Biochemist: The target is a bacterial C-methyltransferase domain-containing protein.

Its sequence is: MKKGILSVLSFVGGSIAGISAAGSLLSKQVREKKRYADKHLAIMQVMNQWIINKQEGKSLVSFFEENEYKSIAIYGMSYLGERLVDELQDSDIEVCYGIDKNAENIYSDVDMKKPDDDLEDVDAVIVTAIFFFDEIEEQLEKVMDCPIISLEDIVQGV

The starting minibinder is: PPMTRSSEEKALRREARELRREFLEENPDGRFSREQQRQLQALIDAAKRAHAEAQAEYDLERRLAA

Structural biologist: All structures and effects on binding here are computed by a model, not measured.

Biochemist: The first variant changes the binder's arginine 13 to glutamine and arginine 20 to isoleucine. How does it do?

Structural biologist: It outperforms the starting design in silico and becomes the incumbent. Both positions are in helix 1. Gln13 rests against target Asp153, as the arginine does. Ile20 gives up a salt bridge to target Glu152, but keeps contact with Gln156 and adds Gln45. Neither mutation can take the credit alone.

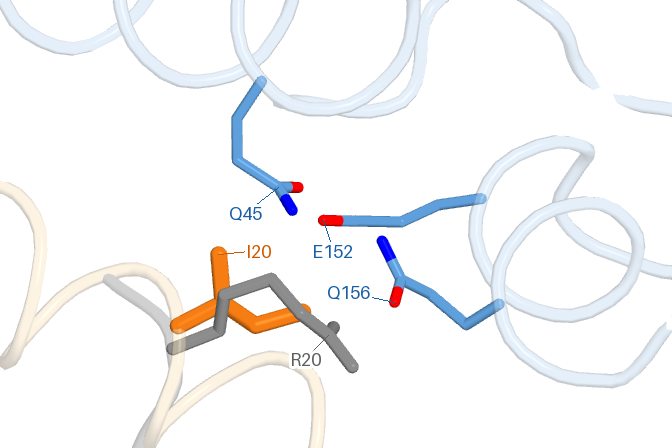
Arginine 20 to isoleucine, with the old side chain gray, the new one orange, and target Gln45, Glu152 and Gln156 blue. Throughout, dashed lines are the polar contacts of just the one model drawn; only those that persist from model to model count as bonds in the text.

Biochemist: What about isoleucine 20 to arginine, with glutamate 25 to arginine?

Structural biologist: Computed binding goes up, so both carry forward. Arg20 recovers the bridge to target Glu152 while still touching Gln45 and Gln156. Farther along helix 1, position 25 trades a salt bridge with target Lys34 for packing and a salt bridge with Asp38. Positive side chains plausibly suit this acidic surface.

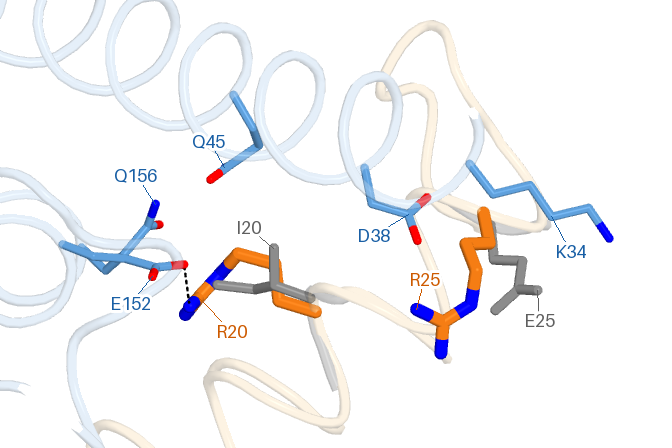
Isoleucine 20 to arginine and glutamate 25 to arginine, with target Lys34, Asp38, Gln45, Glu152 and Gln156.

Biochemist: And arginine 21 to methionine, with histidine 51 to phenylalanine?

Structural biologist: That scores about level with the incumbent, which stays. In helix 1, Arg21 lies against target Ala42 and Phe131 and pairs with Glu152, whereas methionine turns to Asp38 and Leu41. In helix 2, Phe51 replaces a hydrogen bond to target Asn67 with simple packing. Gains and losses may cancel.

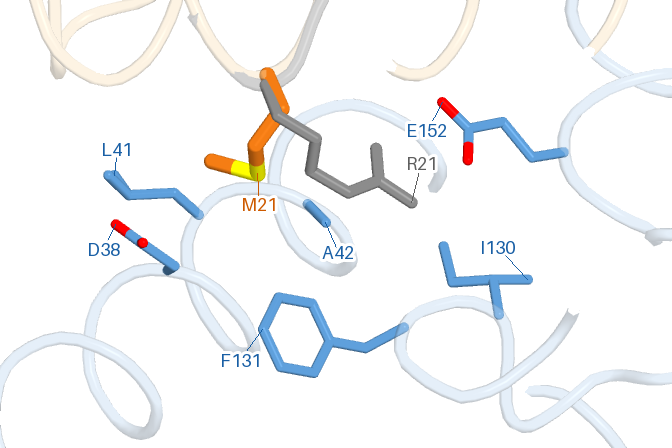
Arginine 21 to methionine, with target Asp38, Leu41, Ala42, Phe131 and Glu152.

Biochemist: How do arginine 5 to glutamate and lysine 48 to serine fare?

Structural biologist: The variant underperforms the incumbent in silico. Arg5, in the binder's opening loop, sits against target Pro147 and Ile149, while glutamate only grazes Ile148 and Ile149. In helix 2, Lys48 hydrogen-bonds to the backbone of target Gly157, which serine seems too short to reach. Either loss could matter.

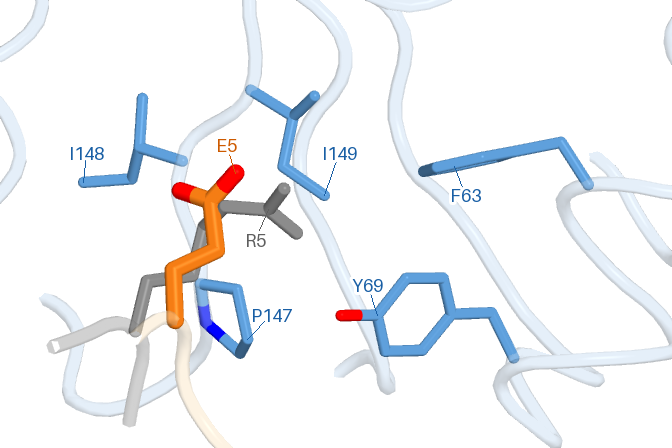
Arginine 5 to glutamate, with target Pro147, Ile148 and Ile149.

Biochemist: What happens with arginine 14 to isoleucine and proline 28 to valine?

Structural biologist: Computed binding hardly moves, and neither is kept. Ile14, in helix 1, loses the salt bridges to target Asp134 and Glu137 and merely brushes Asp134. In the following loop, Val28 touches target Leu41 just as proline does. A repulsion between binder Glu18 and target Asp134 also disappears, perhaps offsetting the lost bridges.

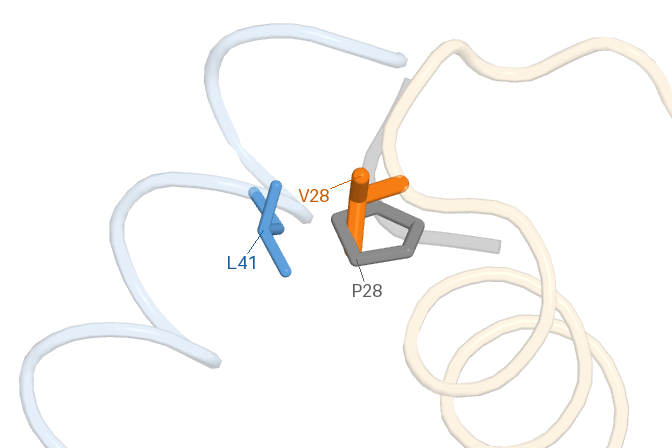
Proline 28 to valine, beside target Leu41.

Biochemist: And glutamine 13 to methionine, with isoleucine 44 to valine?

Structural biologist: It is predicted to bind about as well as the incumbent, which remains. Met13 keeps the contact with target Asp153. In helix 2, Ile44 leans on target Gln156, while the smaller valine only skims Gln156 and Gly157. Both positions appear to have some latitude.

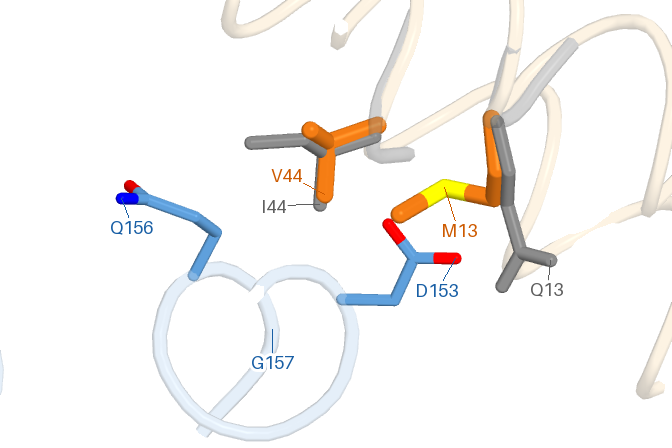
Isoleucine 44 to valine and glutamine 13 to methionine, with target Asp153, Gln156 and Gly157.

Biochemist: What of arginine 17 to glutamine, with arginine 21 to methionine?

Structural biologist: Computed binding goes down sharply. From helix 1, Arg17 lies against target Phe133 and Glu152 and forms salt bridges with Asp134 and Asp153. Neutral glutamine offers only a hydrogen bond to Asp153. Met21 again shifts to target Asp38 and Leu41. Since that methionine is tolerated alongside binder Phe51, I suspect losing Arg17 is the main cost, though it isn't isolated.

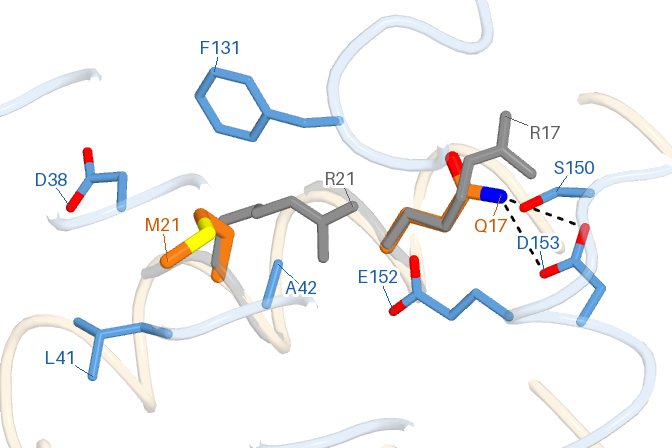
Arginine 17 to glutamine and arginine 21 to methionine, with target Asp38, Leu41, Phe131, Glu152 and Asp153.

Biochemist: How about arginine 17 to serine and lysine 48 to valine?

Structural biologist: This variant scores far below the incumbent. The model cannot place it reliably on the target, so I can't describe new contacts. Removing both Arg17's salt bridges and Lys48's hydrogen bond to target Gly157 may loosen the two helices' hold at once.

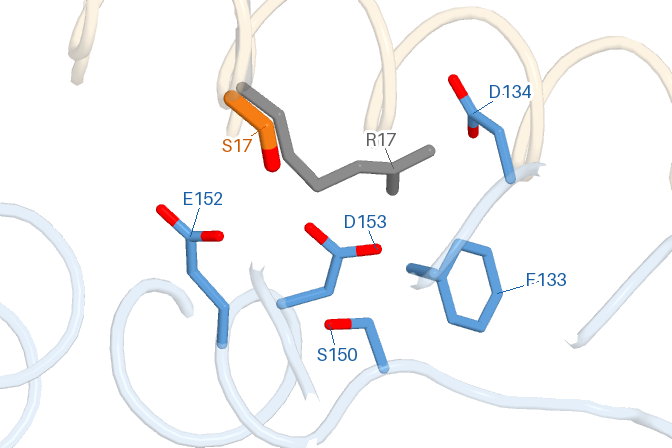
Arginine 17 to serine, overlaid on the earlier design's pose, with target Phe133, Asp134, Glu152 and Asp153.

Biochemist: And lysine 10 to arginine, with arginine 20 to glycine?

Structural biologist: It is far inferior to the incumbent by the score. Arg10, in helix 1, preserves lysine's salt bridges to target Glu137 and Glu141. Gly20 has no side chain to meet target Gln45, Glu152 or Gln156, and glycine tends to destabilize helices. That makes it the likelier cause, especially as the earlier isoleucine retains packing there.

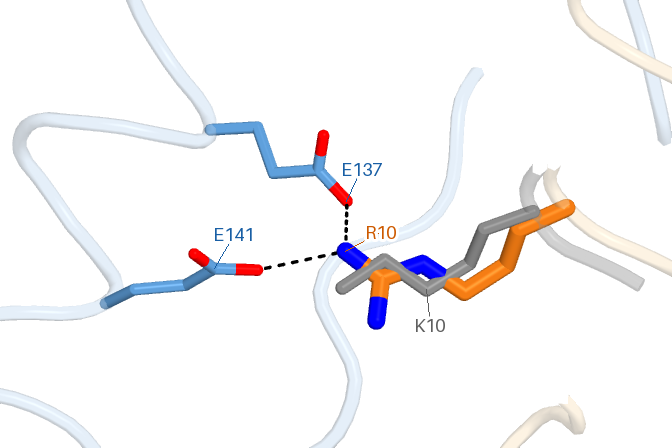
Lysine 10 to arginine, with target Glu137 and Glu141.

Biochemist: What comes of arginine 17 to isoleucine and arginine 21 to tryptophan?

Structural biologist: The variant is predicted to bind much worse, and its position on the target is too uncertain to read contacts from. Both mutations put hydrophobic groups where arginines meet target carboxylates, which probably suits this patch poorly.

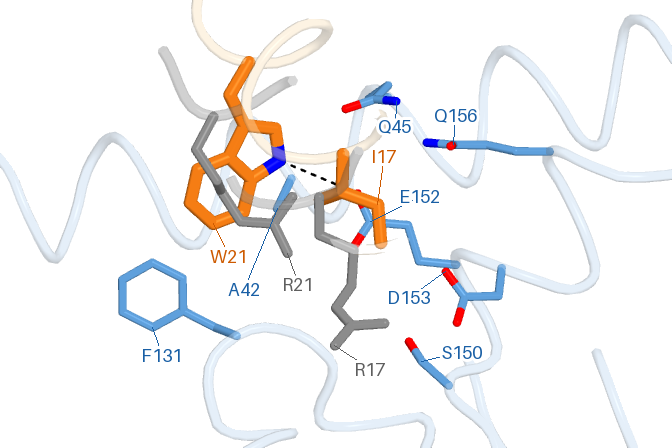
Arginine 21 to tryptophan and arginine 17 to isoleucine, with target Ala42, Phe131, Glu152 and Asp153.

Biochemist: How do leucine 24 to arginine and arginine 25 to glutamate compare?

Structural biologist: Together they score below the incumbent. In helix 1, Leu24 touches target Gln45; arginine adds a hydrogen bond there and reaches Leu41 and Ala42. But Glu25 loses the bridge to target Asp38 and finds no stable partner, and the binder's Arg17, Arg20 and Arg21 each give up some existing packing. The new contacts apparently don't compensate.

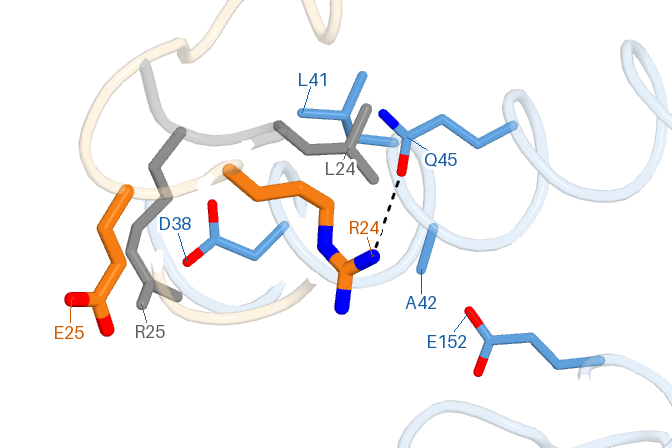
Leucine 24 to arginine and arginine 25 to glutamate, with target Asp38, Leu41, Ala42 and Gln45.

Biochemist: What about arginine 5 to phenylalanine, with glutamine 55 to arginine?

Structural biologist: It is predicted to bind better and becomes the incumbent. Phe5 keeps target Ile149 and exchanges Pro147 for Phe63, a hydrophobic setting that suits an aromatic ring. In helix 2, where Gln55 has no lasting contact, Arg55 hydrogen-bonds to the backbone of target Glu66. The backbone of binder Met3 also gains a hydrogen bond to target Tyr69. Either mutation, or both, could be responsible.

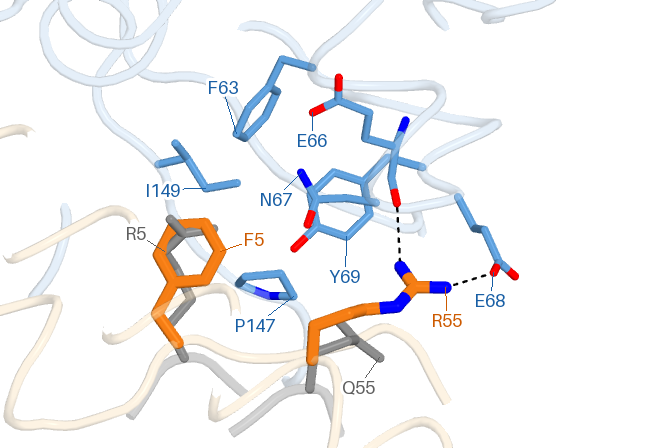
Arginine 5 to phenylalanine and glutamine 55 to arginine, with target Phe63, Glu66, Tyr69, Pro147 and Ile149.

Biochemist: And glutamine 13 to arginine, with arginine 55 to glutamine?

Structural biologist: That underperforms the new incumbent in silico. Arg13 still touches target Asp153, and here Gln55 keeps the hydrogen bond to target Glu66's backbone. The contacts don't explain the decline.

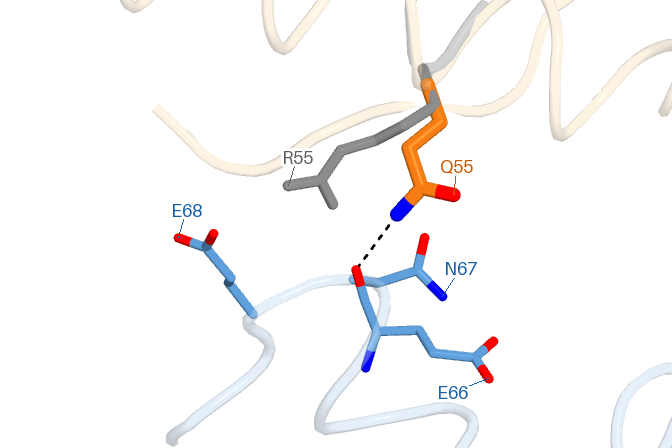
Arginine 55 to glutamine, with target Glu66, Asn67 and Glu68.

Biochemist: What if arginine 55 to glutamine comes with arginine 25 to glutamate?

Structural biologist: Computed binding goes down steeply. Glu25 pairs with target Lys34, but puts a negative charge near Asp38, the arginine's partner. Gln55 makes only glancing contact with target Glu66 and Asn67. The drop exceeds that of the previous variant, which shares Gln55, suggesting that position 25 favors a positive charge.

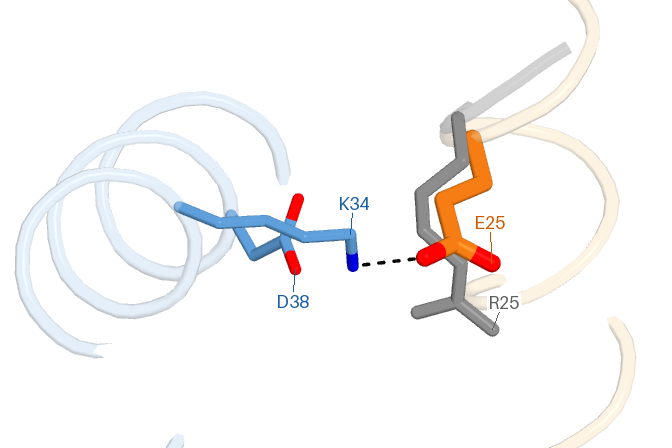
Arginine 25 to glutamate, with target Lys34 and Asp38.

Biochemist: How does arginine 20 to tyrosine do with leucine 24 to methionine?

Structural biologist: The pair scores far below the incumbent. Tyr20 keeps contact with target Gln45 and Gln156 but cannot form the salt bridge to Glu152. Leu24 nestles against target Leu41 and Gln45, whereas methionine just brushes Met44. Binder Pro28 loses target Leu41 too. Lost charge pairing and looser packing may both contribute.

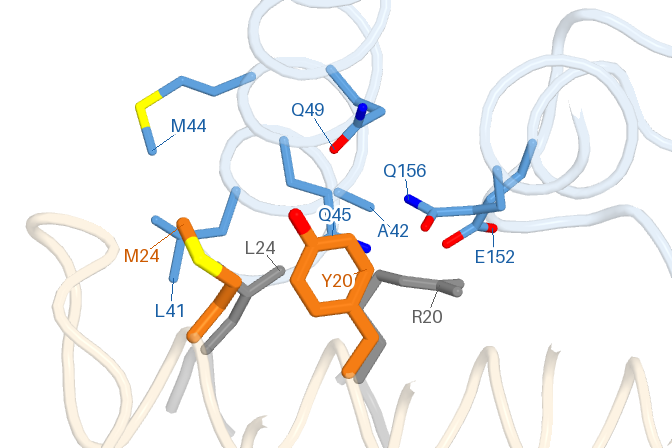
Arginine 20 to tyrosine and leucine 24 to methionine, with target Leu41, Met44, Gln45, Glu152 and Gln156.

Biochemist: And phenylalanine 5 to valine, with arginine 21 to tyrosine?

Structural biologist: By the score, it is inferior to the incumbent. Val5 holds on to target Ile149 but no longer reaches Phe63. Tyr21 stays against target Ala42 and Phe131, with a hydrogen bond to Glu152 replacing the salt bridge. The cost could lie in the smaller side chain, the missing charge, or both.

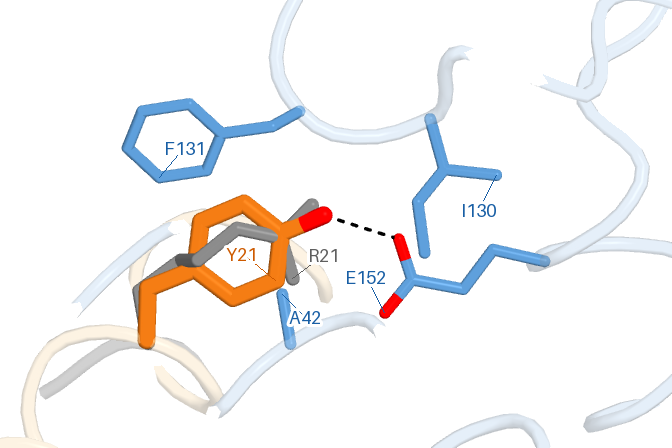
Arginine 21 to tyrosine, with target Ala42, Ile130, Phe131 and Glu152.

Biochemist: What do lysine 10 to glutamate and arginine 62 to glutamate do?

Structural biologist: They underperform badly in silico. Lys10's salt bridges to target Glu137 and Glu141 give way to a like charge beside Glu137. In helix 2, Arg62 pairs with target Glu68, while glutamate has no consistent contact. Both reversals probably work against the target's negative charge, though their shares can't be separated.

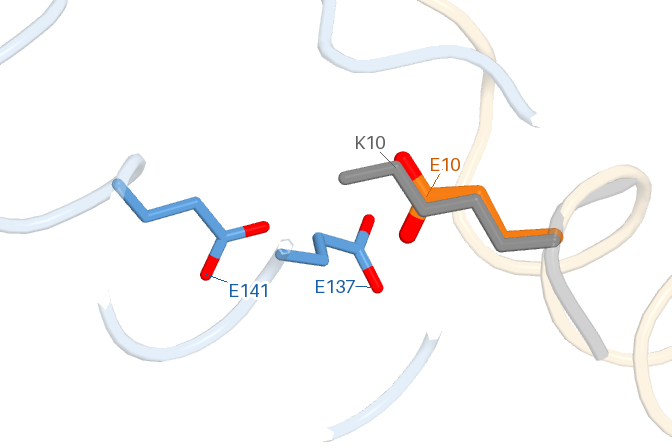
Lysine 10 to glutamate, with target Glu137 and Glu141.

Biochemist: How about arginine 21 to tryptophan and leucine 24 to valine?

Structural biologist: That variant is predicted to bind much worse than the incumbent. Trp21 still meets target Ala42 and Phe131 but lacks the bridge to Glu152. Val24 retains target Leu41 and Gln45, yet binder Arg20 loses its packing against Gln45, and binder Arg25 against target Asp38. A bulky ring near a short, branched side chain may disturb how helix 1 sits.

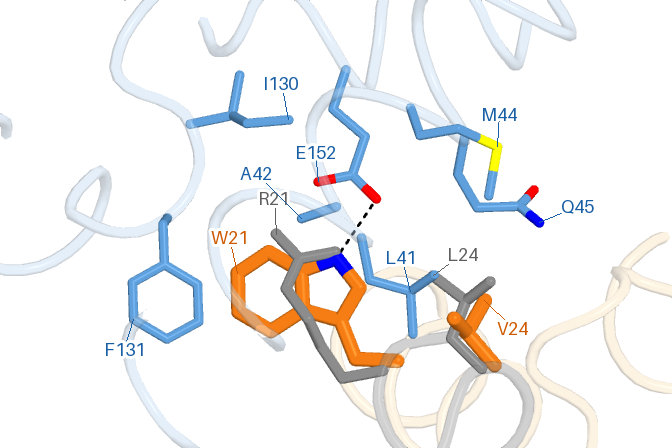
Arginine 21 to tryptophan and leucine 24 to valine, with target Leu41, Ala42, Gln45, Phe131 and Glu152.

Biochemist: Which design is best overall?

Structural biologist: The one carrying arginine 5 to phenylalanine, arginine 13 to glutamine, glutamate 25 to arginine and glutamine 55 to arginine, with Arg20 restored. It scores far above the starting design, and its interface is predicted with confidence.

Its sequence is: PPMTFSSEEKALQREARELRREFLRENPDGRFSREQQRQLQALIDAAKRAHAEARAEYDLERRLAA

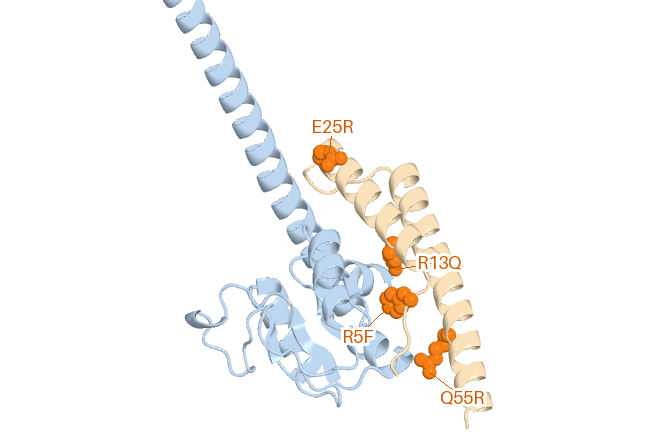
The final complex, with the target pale blue, the binder pale orange, and side chains that differ from the start as orange spheres.

Biochemist: So what does this target want from a binder?

Structural biologist: The predictions favor a positively charged helix 1 facing the target's acidic residues. Arg17 looks central, pairing with target Asp134 and Asp153, and every variant without it scores far lower. Around it, binder Lys10 meets target Glu137 and Glu141, binder Arg20 and Arg21 meet target Glu152, and binder Arg25 meets target Asp38.

They also favor a large hydrophobic side chain at binder position 5, against target Phe63 and Ile149, along with leucine at binder position 24 and glutamine at 13. On helix 2, long basic side chains at 48, 55 and 62 reach the backbones of target Gly157 and Glu66 and the side chain of Glu68.

On the binder, the predictions argue against glutamate at 5, 10, 25 or 62, glycine or tyrosine at 20, aromatic rings at 21, and short side chains at 48. Positions 14, 28, 44 and 51 seem more forgiving. Because the mutations all come in pairs, each single-position preference remains an inference.